Substitutions in an antibody Fv against hydroxymyristoyl-ACP dehydratase

This site on hydroxymyristoyl-ACP dehydratase from Gammaproteobacteria mixes two kinds of chemistry. Nonpolar side chains from a helix and a strand lie beside arginines, histidines and exposed backbone, so a binder has to cover greasy surface while accommodating polar groups that are costly to take out of water.

The target sequence: MPATHSPPRARHCAGAQVPAGHPCLAGHFPGNPVVPAVVLLERVLDALHAWRGPQWRLHRIVAAKFVSALRPDERFDIELTMDGTRLDFRCQSDGRLLAHGSWEVAQ

The starting antibody Fv: VH: EVQLVESGGNLVQPGGSLRLSCEVSGFDWELYLFSWVRQAPGQGLEWLSIILEDGKKYYAESVKDRFTISRPDSKNTLYLQMNSLRAEDTGTYFCARILKIGYYIDVVWGQGTTVTVSS VL: DIQMTQSPSSLSASVGDRVTITCQASQDIDDYLNWYQQKPGKAPKLLIYGADSLATGVSSKFSGSGSGTHFTLTISSLQPEDIATYYCQQSLSDRWSFGGGTKVEIK

This is the structural model for those sequences.
Amino acid sequence: MPATHSPPRARHCAGAQVPAGHPCLAGHFPGNPVVPAVVLLERVLDALHAWRGPQWRLHRIVAAKFVSALRPDERFDIELTMDGTRLDFRCQSDGRLLAHGSWEVAQ
Amino acid sequence: EVQLVESGGNLVQPGGSLRLSCEVSGFDWELYLFSWVRQAPGQGLEWLSIILEDGKKYYAESVKDRFTISRPDSKNTLYLQMNSLRAEDTGTYFCARILKIGYYIDVVWGQGTTVTVSS
Amino acid sequence: DIQMTQSPSSLSASVGDRVTITCQASQDIDDYLNWYQQKPGKAPKLLIYGADSLATGVSSKFSGSGSGTHFTLTISSLQPEDIATYYCQQSLSDRWSFGGGTKVEIK
């Protein structure tokens, strides 16, 4: 446990969803639409830019793991934790983990 | 470490057909776009086709209606079916695996396979 | 389709020279501009993505700049290992396009 004098790591939470009418869904399993993994990552990138500004850019994907599928109109939360140039993210829908990973980011 | 290995390049006559394969190692194939790019001897790079993560396909006008890109769900293999081949289709064909998140791009290239279209 | 015009088509410079290559897009592509290096008999190698961001493992001797329609690649100090053909490529459209290439040689 860090000392009580240490500041906590920077953290940000944002809500997101992909609507049922989104163009990515038509070709991603007709009759059983699921949100493609890359669309989740685009929402993570959007959340980073909203939080820290567009000058913070994705440099490298260190890790990304996709645990469960996101359904259209399903709300989810994006938790970002930043320590220097390391960005950790978690995407959850009502406690169900969708994805998590780490990016290297740069100004 | 991801590797892309093209195969199927050969000598064919004009009007003939050829199928190129690109074998891709790795687990998260649904994250990636895949593309074919060719290079005629002594010439620059020419984009030919791309298949998106949702299965949408786009083609350069020069190969539209003659070439078909595909990626069967049950395989880690990308294909380029080439029909009605012409002499100007001669060149080295590269496959590429692309991760694109907005402006961010990471591209892994194969080593290329050579196609010669000649009488 | 988006046309990419690259200049010069070839150049020759001395070891240690600063080299600048330019690329112009037929329409606004924001910062969706990438630079590749290709040595004879080899596959292309990504150098710069998003107009100005170094790809992983690429030397900081390479730098990119520009947005909209006009872009540059700079090699800060040309060395023999930099003899190659350099290509710009736009990724705004799913229908990619490459510039015609710039062959760089040592005098």
């Amino acid at each position: 446990m860090p000392a009580t004098h240490s500041p906590p790591r920077a953290r940000h939470c944002a809500g997101a969803q992909v609507p049922a009418g989104h163009p990515c869904l038509a070709g991603h399993f007709p009759g059983n639409p699921v949100v493609p993994a890359v669309v989740l990552l685009e929402r993570v990138l959007d959340a980073l830019h909203a939080w820290r500004g567009p000058q913070w850019r994705l440099h490298r994907i260190v890790a990304a793991k996709f645990v469960s599928a996101l359904r259209p109109d399903e709300r989810f939360d994006i938790e970002l934790t930043m320590d220097g140039t390391r960005l950790d993210f978690r995407c959850q829908s009502d406690g169900r983990l969708l994805a998590h990973g780490s990016w290297e980011v740069a100004q | 470490e991801v590797q892309l290995v093209e195969s199927g390049g050969n000598l064919v006559q004009p009007g003939g057909s050829l199928r190129l394969s690109c074998e891709v190692s790795g687990f998260d194939w649904e994250l990636y776009l895949f593309s074919w790019v060719r290079q005629a001897p002594g010439q620059g790079l020419e984009w030919l086709s791309i298949i998106l993560e949702d299965g949408k396909k786009y083609y350069a006008e020069s190969v539209k209606d003659r070439f078909t890109i595909s990626r069967p769900d049950s395989k880690n293999t990308l294909y380029l079916q080439m029909n009605s081949l012409r002499a100007e289709d001669t060149g080295t064909y590269f496959c590429a695996r692309i991760l694109k998140i907005g402006y961010y791009i990471d591209v892994v290239w194969g080593q290329g396979t050579t196609v010669t279209v000649s009488s | 389709d988006i046309q990419m015009t690259q200049s010069p088509s070839s150049l020759s410079a001395s070891v240690g020279d600063r080299v600048t290559i330019t690329c112009q897009a037929s329409q606004d592509i924001d910062d969706y501009l990438n630079w590749y290096q290709q040595k004879p008999g080899k596959a292309p190698k990504l150098l710069i993505y998003g107009a100005d961001s170094l790809a992983t493992g690429v030397s900081s001797k390479f730098s990119g700049s520009g947005s909209g329609t006009h872009f540059t690649l700079t090699i800060s100090s040309l060395q023999p290992e930099d003899i190659a053909t350099y290509y710009c490529q736009q990724s705004l459209s799913d229908r990619w396009s490459f510039g015609g290439g710039t062959k760089v040689e040592i005098k």

All structures and changes in binding described here are predictions, not measurements. Binder residues carry H: or L: for the heavy or light chain, and target residues have no prefix. Numbering runs sequentially along each chain, not by an antibody scheme. Each mutant is made from the best design so far, the parent.

At the start, CDR-H3 lies against the helix around Leu45 and the strand from Arg57 to Ile61. H:Leu31 covers Ala37 and Phe66, while the light chain surrounds Arg57 with polar partners.

The first mutant combines H:Tyr104Trp in CDR-H3 with L:Gly50Arg and L:Leu54Glu in CDR-L2, and its predicted hold on the target is looser than the parent's. H:Tyr104 normally lies along Leu58 to Ile61, and the backbones of L:Gly50 and L:Leu54 hydrogen-bond to Arg57 and His59, respectively. The mutant cannot be placed reliably, so crowding, or repulsion from Arg57, is only a guess.

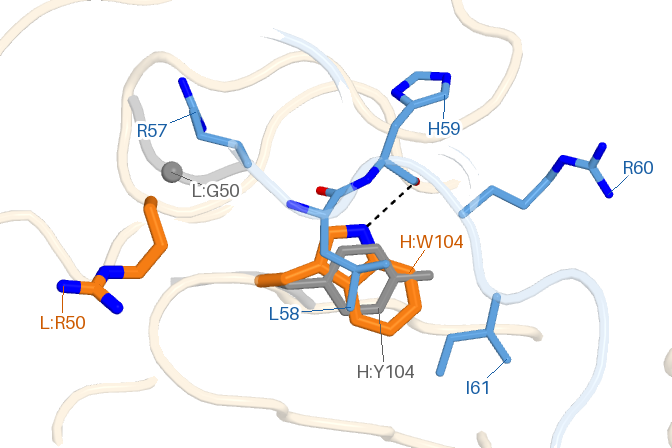
H:Tyr104Trp and L:Gly50Arg beside Arg57 to Ile61, with old side chains gray, new ones orange and target residues blue. Dashes in these pictures mark polar contacts in a single prediction; the text counts only contacts that most of the models share.

What L:Gly50Gln alone does to predicted binding is reduce it. No dependable structure emerges, but glycine's backbone bond to Arg57 may require an approach or conformation that a long side chain prevents.

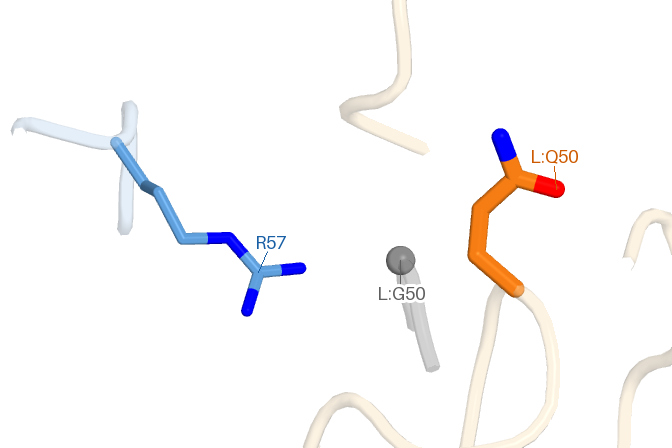
L:Gly50Gln beside target Arg57.

H:Leu33Ile, in CDR-H1, weakens computed binding. The leucine has no lasting contact with the target and the mutant's placement is uncertain, so contacts do not explain this. The starting design remains the parent.

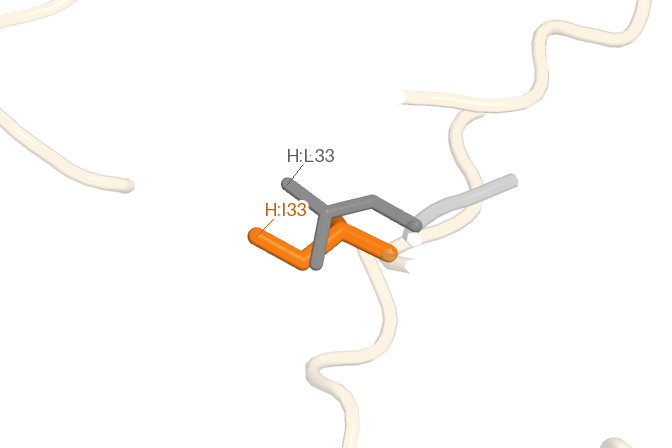
H:Leu33Ile, with no target residue near enough to draw.

Introducing H:Glu30Met in CDR-H1 and H:Asp54Gln in CDR-H2 is expected to raise binding. Methionine brushes Val34, Pro36 and Ala37, where glutamate made no stable contact. Glutamine settles against His28, whereas aspartate only grazed Cys24, Gly27 and His28. Shedding carboxylates probably makes this largely uncharged surface easier to cover, though neither substitution can be credited separately. Both are carried forward.

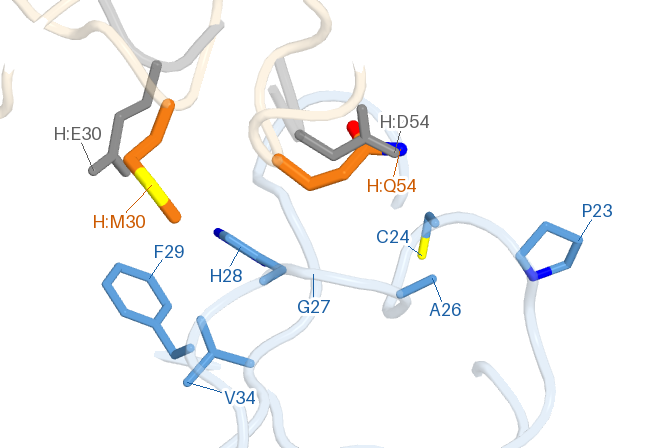
H:Asp54Gln and H:Glu30Met near target Cys24, His28, Phe29 and Val34.

With H:Gln54Tyr and, in CDR-H3, H:Lys100Leu, the modelled binder appears to bind much less tightly. Tyrosine reaches Cys24 as well as His28, while leucine loses the lysine's glancing contact with Glu42, perhaps a useful charge attraction. L:Tyr49 gains a hydrogen bond to His59, but H:Ile101 leaves Ile61 and H:Tyr103 leaves Leu45 and His49. These shifts do not identify which substitution is responsible, and neither is kept.

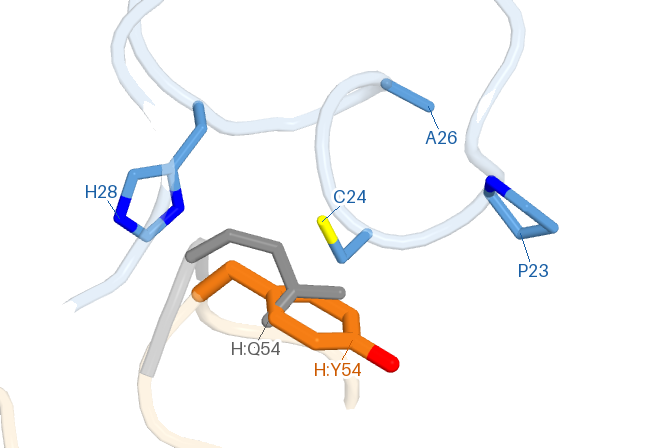
H:Gln54Tyr with target Pro23, Cys24, Ala26 and His28.

Judged against the parent, the mutant pairing the reversion H:Met30Glu with H:Tyr103Thr in CDR-H3 has a far looser predicted hold. The parent's tyrosine contacts Leu45, His49 and Arg57 and hydrogen-bonds to His49 and the Leu58 backbone. Threonine has less reach, and glutamate restores a charge near nonpolar Val34 and Pro36. Without a trustworthy structure or separate mutants, the cost cannot be apportioned.

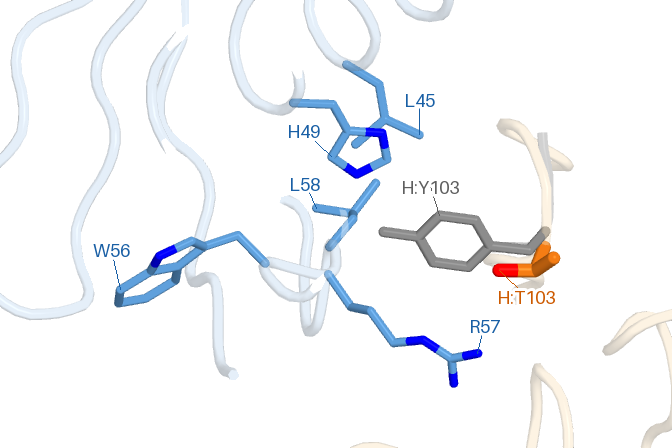
H:Tyr103Thr with target Leu45, His49, Arg57 and Leu58.

The computed effect of L:Asp31Arg, in CDR-L1, is to reduce binding sharply. Aspartate forms a salt bridge with Arg57, and arginine would replace that attraction with a like charge. This plausibly hurts in the present parent, although the mutant's position on the target is unresolved.

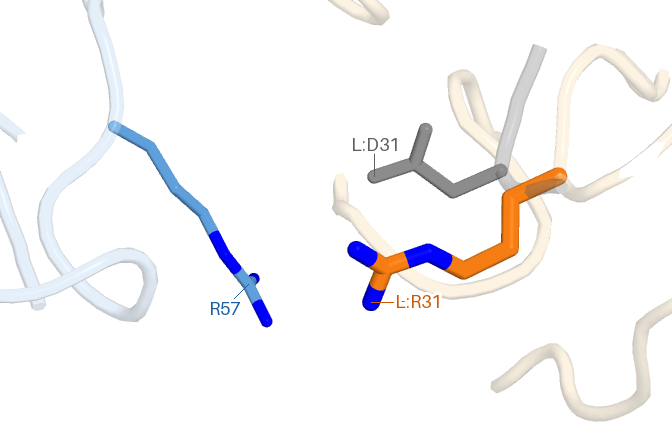
L:Asp31Arg beside target Arg57.

L:Asp31Arg together with L:Ser53Leu in CDR-L2 strengthens predicted binding. L:Arg31 does sit near the like charge of Arg57, but leucine rests against Arg57 and His59, where serine hardly reached Arg57. Since the arginine alone fares badly, leucine accounts for the recovery, presumably by covering the aliphatic stem of Arg57 and the histidine ring. The gain comes even though H:Ile101 releases Ile61 and H:Tyr103 releases Leu45 and His49, so those contacts look dispensable. This double mutant becomes the parent.

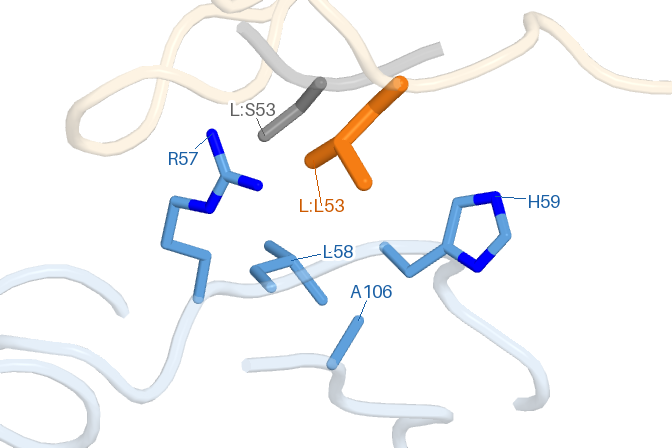
L:Ser53Leu with target Arg57, Leu58, His59 and Ala106.

Introducing L:Leu53Phe and L:Leu54Gly is predicted to lower binding. Phenylalanine keeps Arg57 and His59 and adds Ala106, but glycine loses the backbone hydrogen bond to His59. Elsewhere, H:Tyr104 gains Arg60 and L:Tyr49 bonds to His59, while H:Met30 loses Pro36 and H:Ile101 loses Leu45. A bulkier ring or a more flexible loop may reseat the Fv.

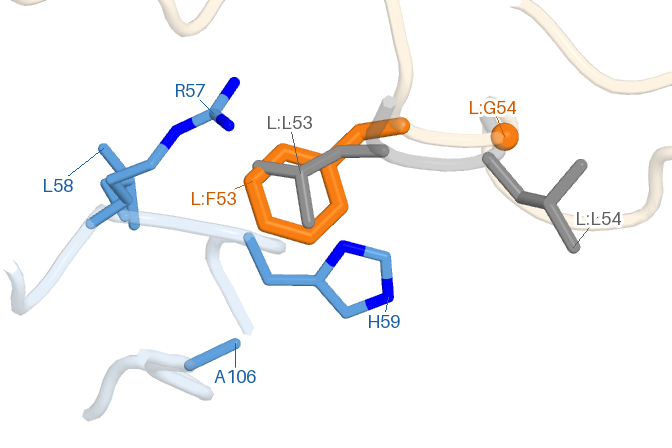
L:Leu53Phe and L:Leu54Gly with target Arg57, His59 and Ala106.

With H:Leu33Ala, the binder appears in the model to bind less tightly. Neither residue steadily touches the target, yet nearby H:Met30 comes away from His28 and Pro36. Taken with the isoleucine result, this suggests that leucine supports the shape of CDR-H1.

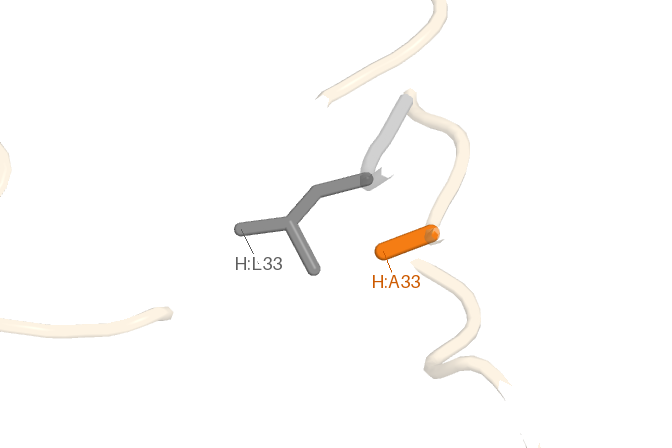
H:Leu33Ala, with no target residue within drawing distance.

The predicted hold of the mutant carrying H:Leu31Ile, H:Ile101Tyr and L:Leu53His is far looser than the parent's. It alters the nonpolar contacts of H:Leu31 in CDR-H1 with Ala37, Val38 and Phe66, of H:Ile101 in CDR-H3 with Leu41, Leu45 and Leu58, and of L:Leu53 with Arg57 and His59. No convincing complex results, and altered branching, bulk or polarity could each contribute.

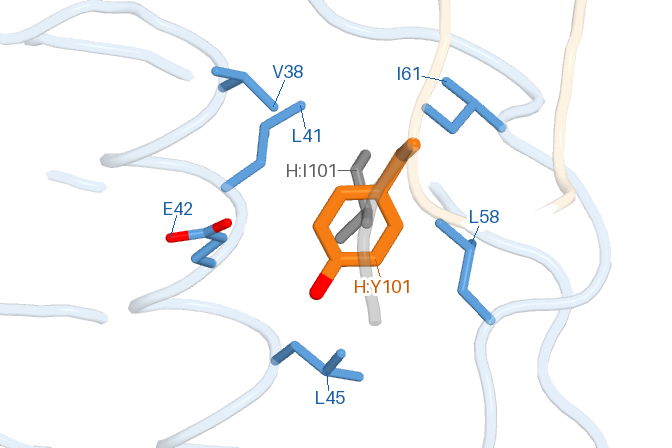
H:Ile101Tyr among target Val38, Leu41, Glu42, Leu45, Leu58 and Ile61.

What L:Leu53Ile does to computed binding is reduce it greatly. Isoleucine retains Arg57 but misses His59. L:Tyr49 also loses its packing against His59, as do H:Tyr103 against Arg57 and H:Gln54 against Cys24. Because the two side chains are isomers, shape is the likely cause: isoleucine branches closer to the backbone and seems unable to span both target residues. Leucine stays.

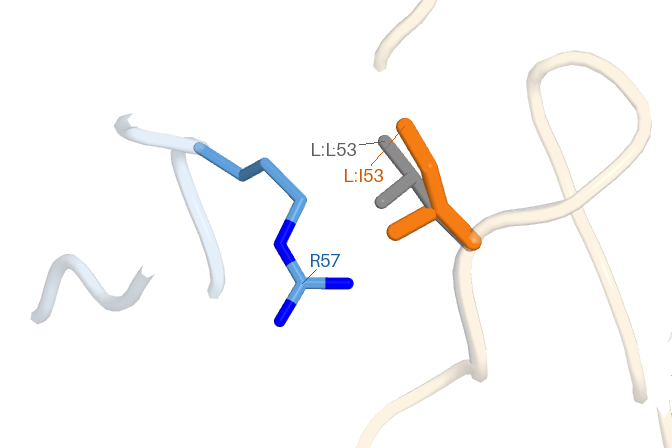
L:Leu53Ile beside target Arg57, with the old binder superimposed on the new pose.

H:Gln54Arg, in CDR-H2, leaves predicted binding about as it is. Arginine keeps Cys24 and adds packing against Pro23 and a hydrogen bond to its backbone, while H:Met30 loses His28. The changes may simply cancel, and the parent keeps glutamine.

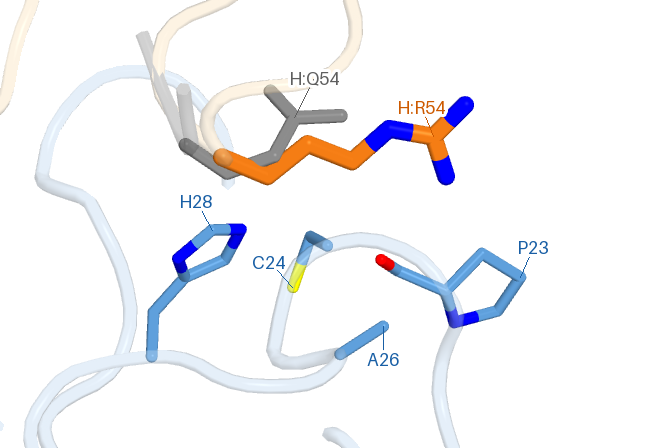
H:Gln54Arg with target Pro23, Cys24, Ala26 and His28.

Introducing H:Glu53Pro in the same loop is expected to raise binding. Glutamate lies against Pro36 and Val38 and proline against Val38 alone, so added contact is not the explanation. Proline may help by removing a charge from a nonpolar patch or by stiffening the loop. It is carried forward.

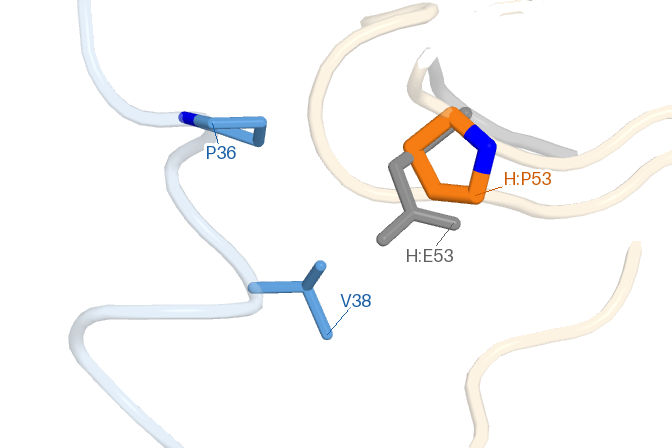
H:Glu53Pro with target Pro36 and Val38.

With H:Gln54His and L:Arg31Glu, the binder is predicted to bind less tightly. Histidine adds His28 to the Cys24 contact. Glutamate, despite its complementary charge, makes no steady contact, whereas L:Arg31 lay against Arg57, and H:Tyr103 loses Arg57 too. Packing may matter more than charge in this parent, but the histidine could also be responsible.

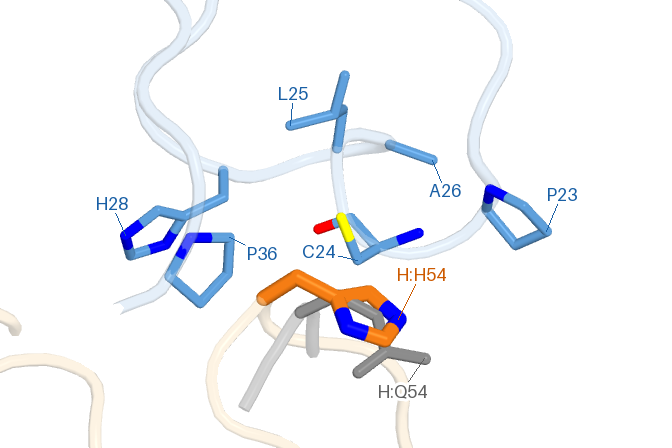
H:Gln54His with target Pro23, Cys24, His28 and Pro36.

Judged against the parent, the CDR-H3 mutant with H:Tyr103Thr, H:Tyr104Phe and H:Ile105Leu has a firmer predicted hold. Threonine only skims Arg57, but that was the tyrosine's sole remaining partner, so there may be less to lose than before. Phenylalanine keeps Leu58, His59 and Ile61 without a hydroxyl to accommodate, and neither residue at H:105 steadily meets the target. H:Pro53 gains Pro36, while L:Leu54 loses its backbone bond to His59. The contacts single out no cause, and all three substitutions are kept.

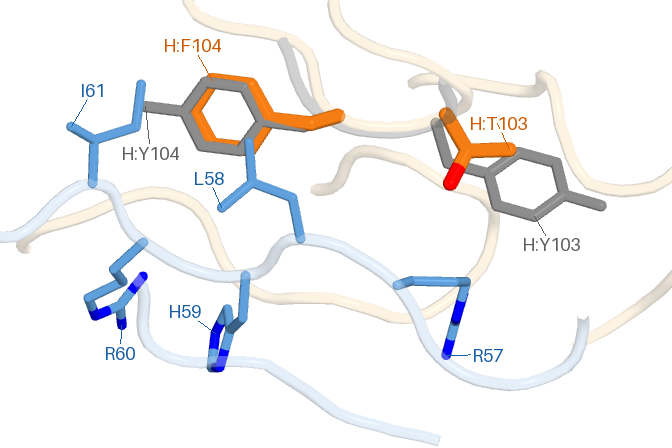
H:Tyr104Phe and H:Tyr103Thr along target Arg57 to Ile61.

This mutant is the best overall, with a confidently modelled interface and far better predicted binding than the start. It carries H:Glu30Met, H:Glu53Pro, H:Asp54Gln, H:Tyr103Thr, H:Tyr104Phe, H:Ile105Leu, L:Asp31Arg and L:Ser53Leu.

Its sequence: VH: EVQLVESGGNLVQPGGSLRLSCEVSGFDWMLYLFSWVRQAPGQGLEWLSIILPQGKKYYAESVKDRFTISRPDSKNTLYLQMNSLRAEDTGTYFCARILKIGTFLDVVWGQGTTVTVSS VL: DIQMTQSPSSLSASVGDRVTITCQASQDIDRYLNWYQQKPGKAPKLLIYGADLLATGVSSKFSGSGSGTHFTLTISSLQPEDIATYYCQQSLSDRWSFGGGTKVEIK

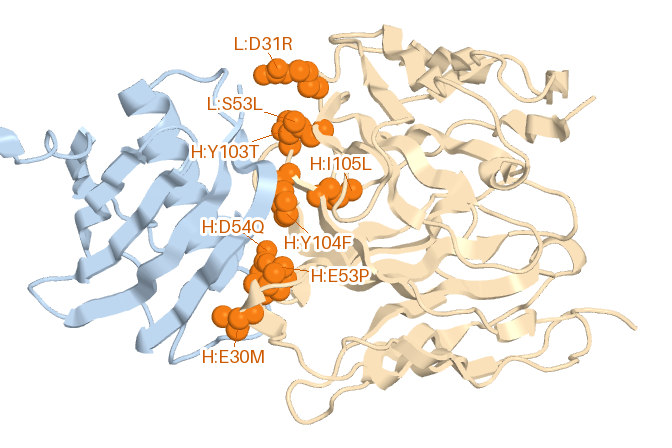
The final complex, with the target pale blue, the binder pale orange and side chains that differ from the start as orange spheres.

The predictions favor a nonpolar center, with H:Leu31 on Ala37, Val38 and Phe66, H:Ile101 on Leu41, Leu45 and Leu58, and H:Phe104 along the strand. Beside it they favor uncharged residues over the original acids: H:Met30 against Phe29 and Pro36, with backbone bonds to Ala37 and Val38, and H:Pro53 against Pro36. At H:54 a flexible polar side chain, glutamine or arginine, reaches the Pro23 backbone. Around Arg57 and His59 they favor leucine at L:53, alongside the L:Asp52 salt bridge and hydrogen bonds from L:Tyr49 and the L:Gly50 backbone.

They disfavor isoleucine at L:53, long side chains at L:50 and replacement of H:Leu33, even though it makes no steady target contact. Rings at H:54, H:101 and L:53 are suspect, though tested only in combinations. Charge pairing alone is a poor guide near Arg57, where the best predicted binder covers the arginine with well-fitting side chains and tolerates a like charge beside it.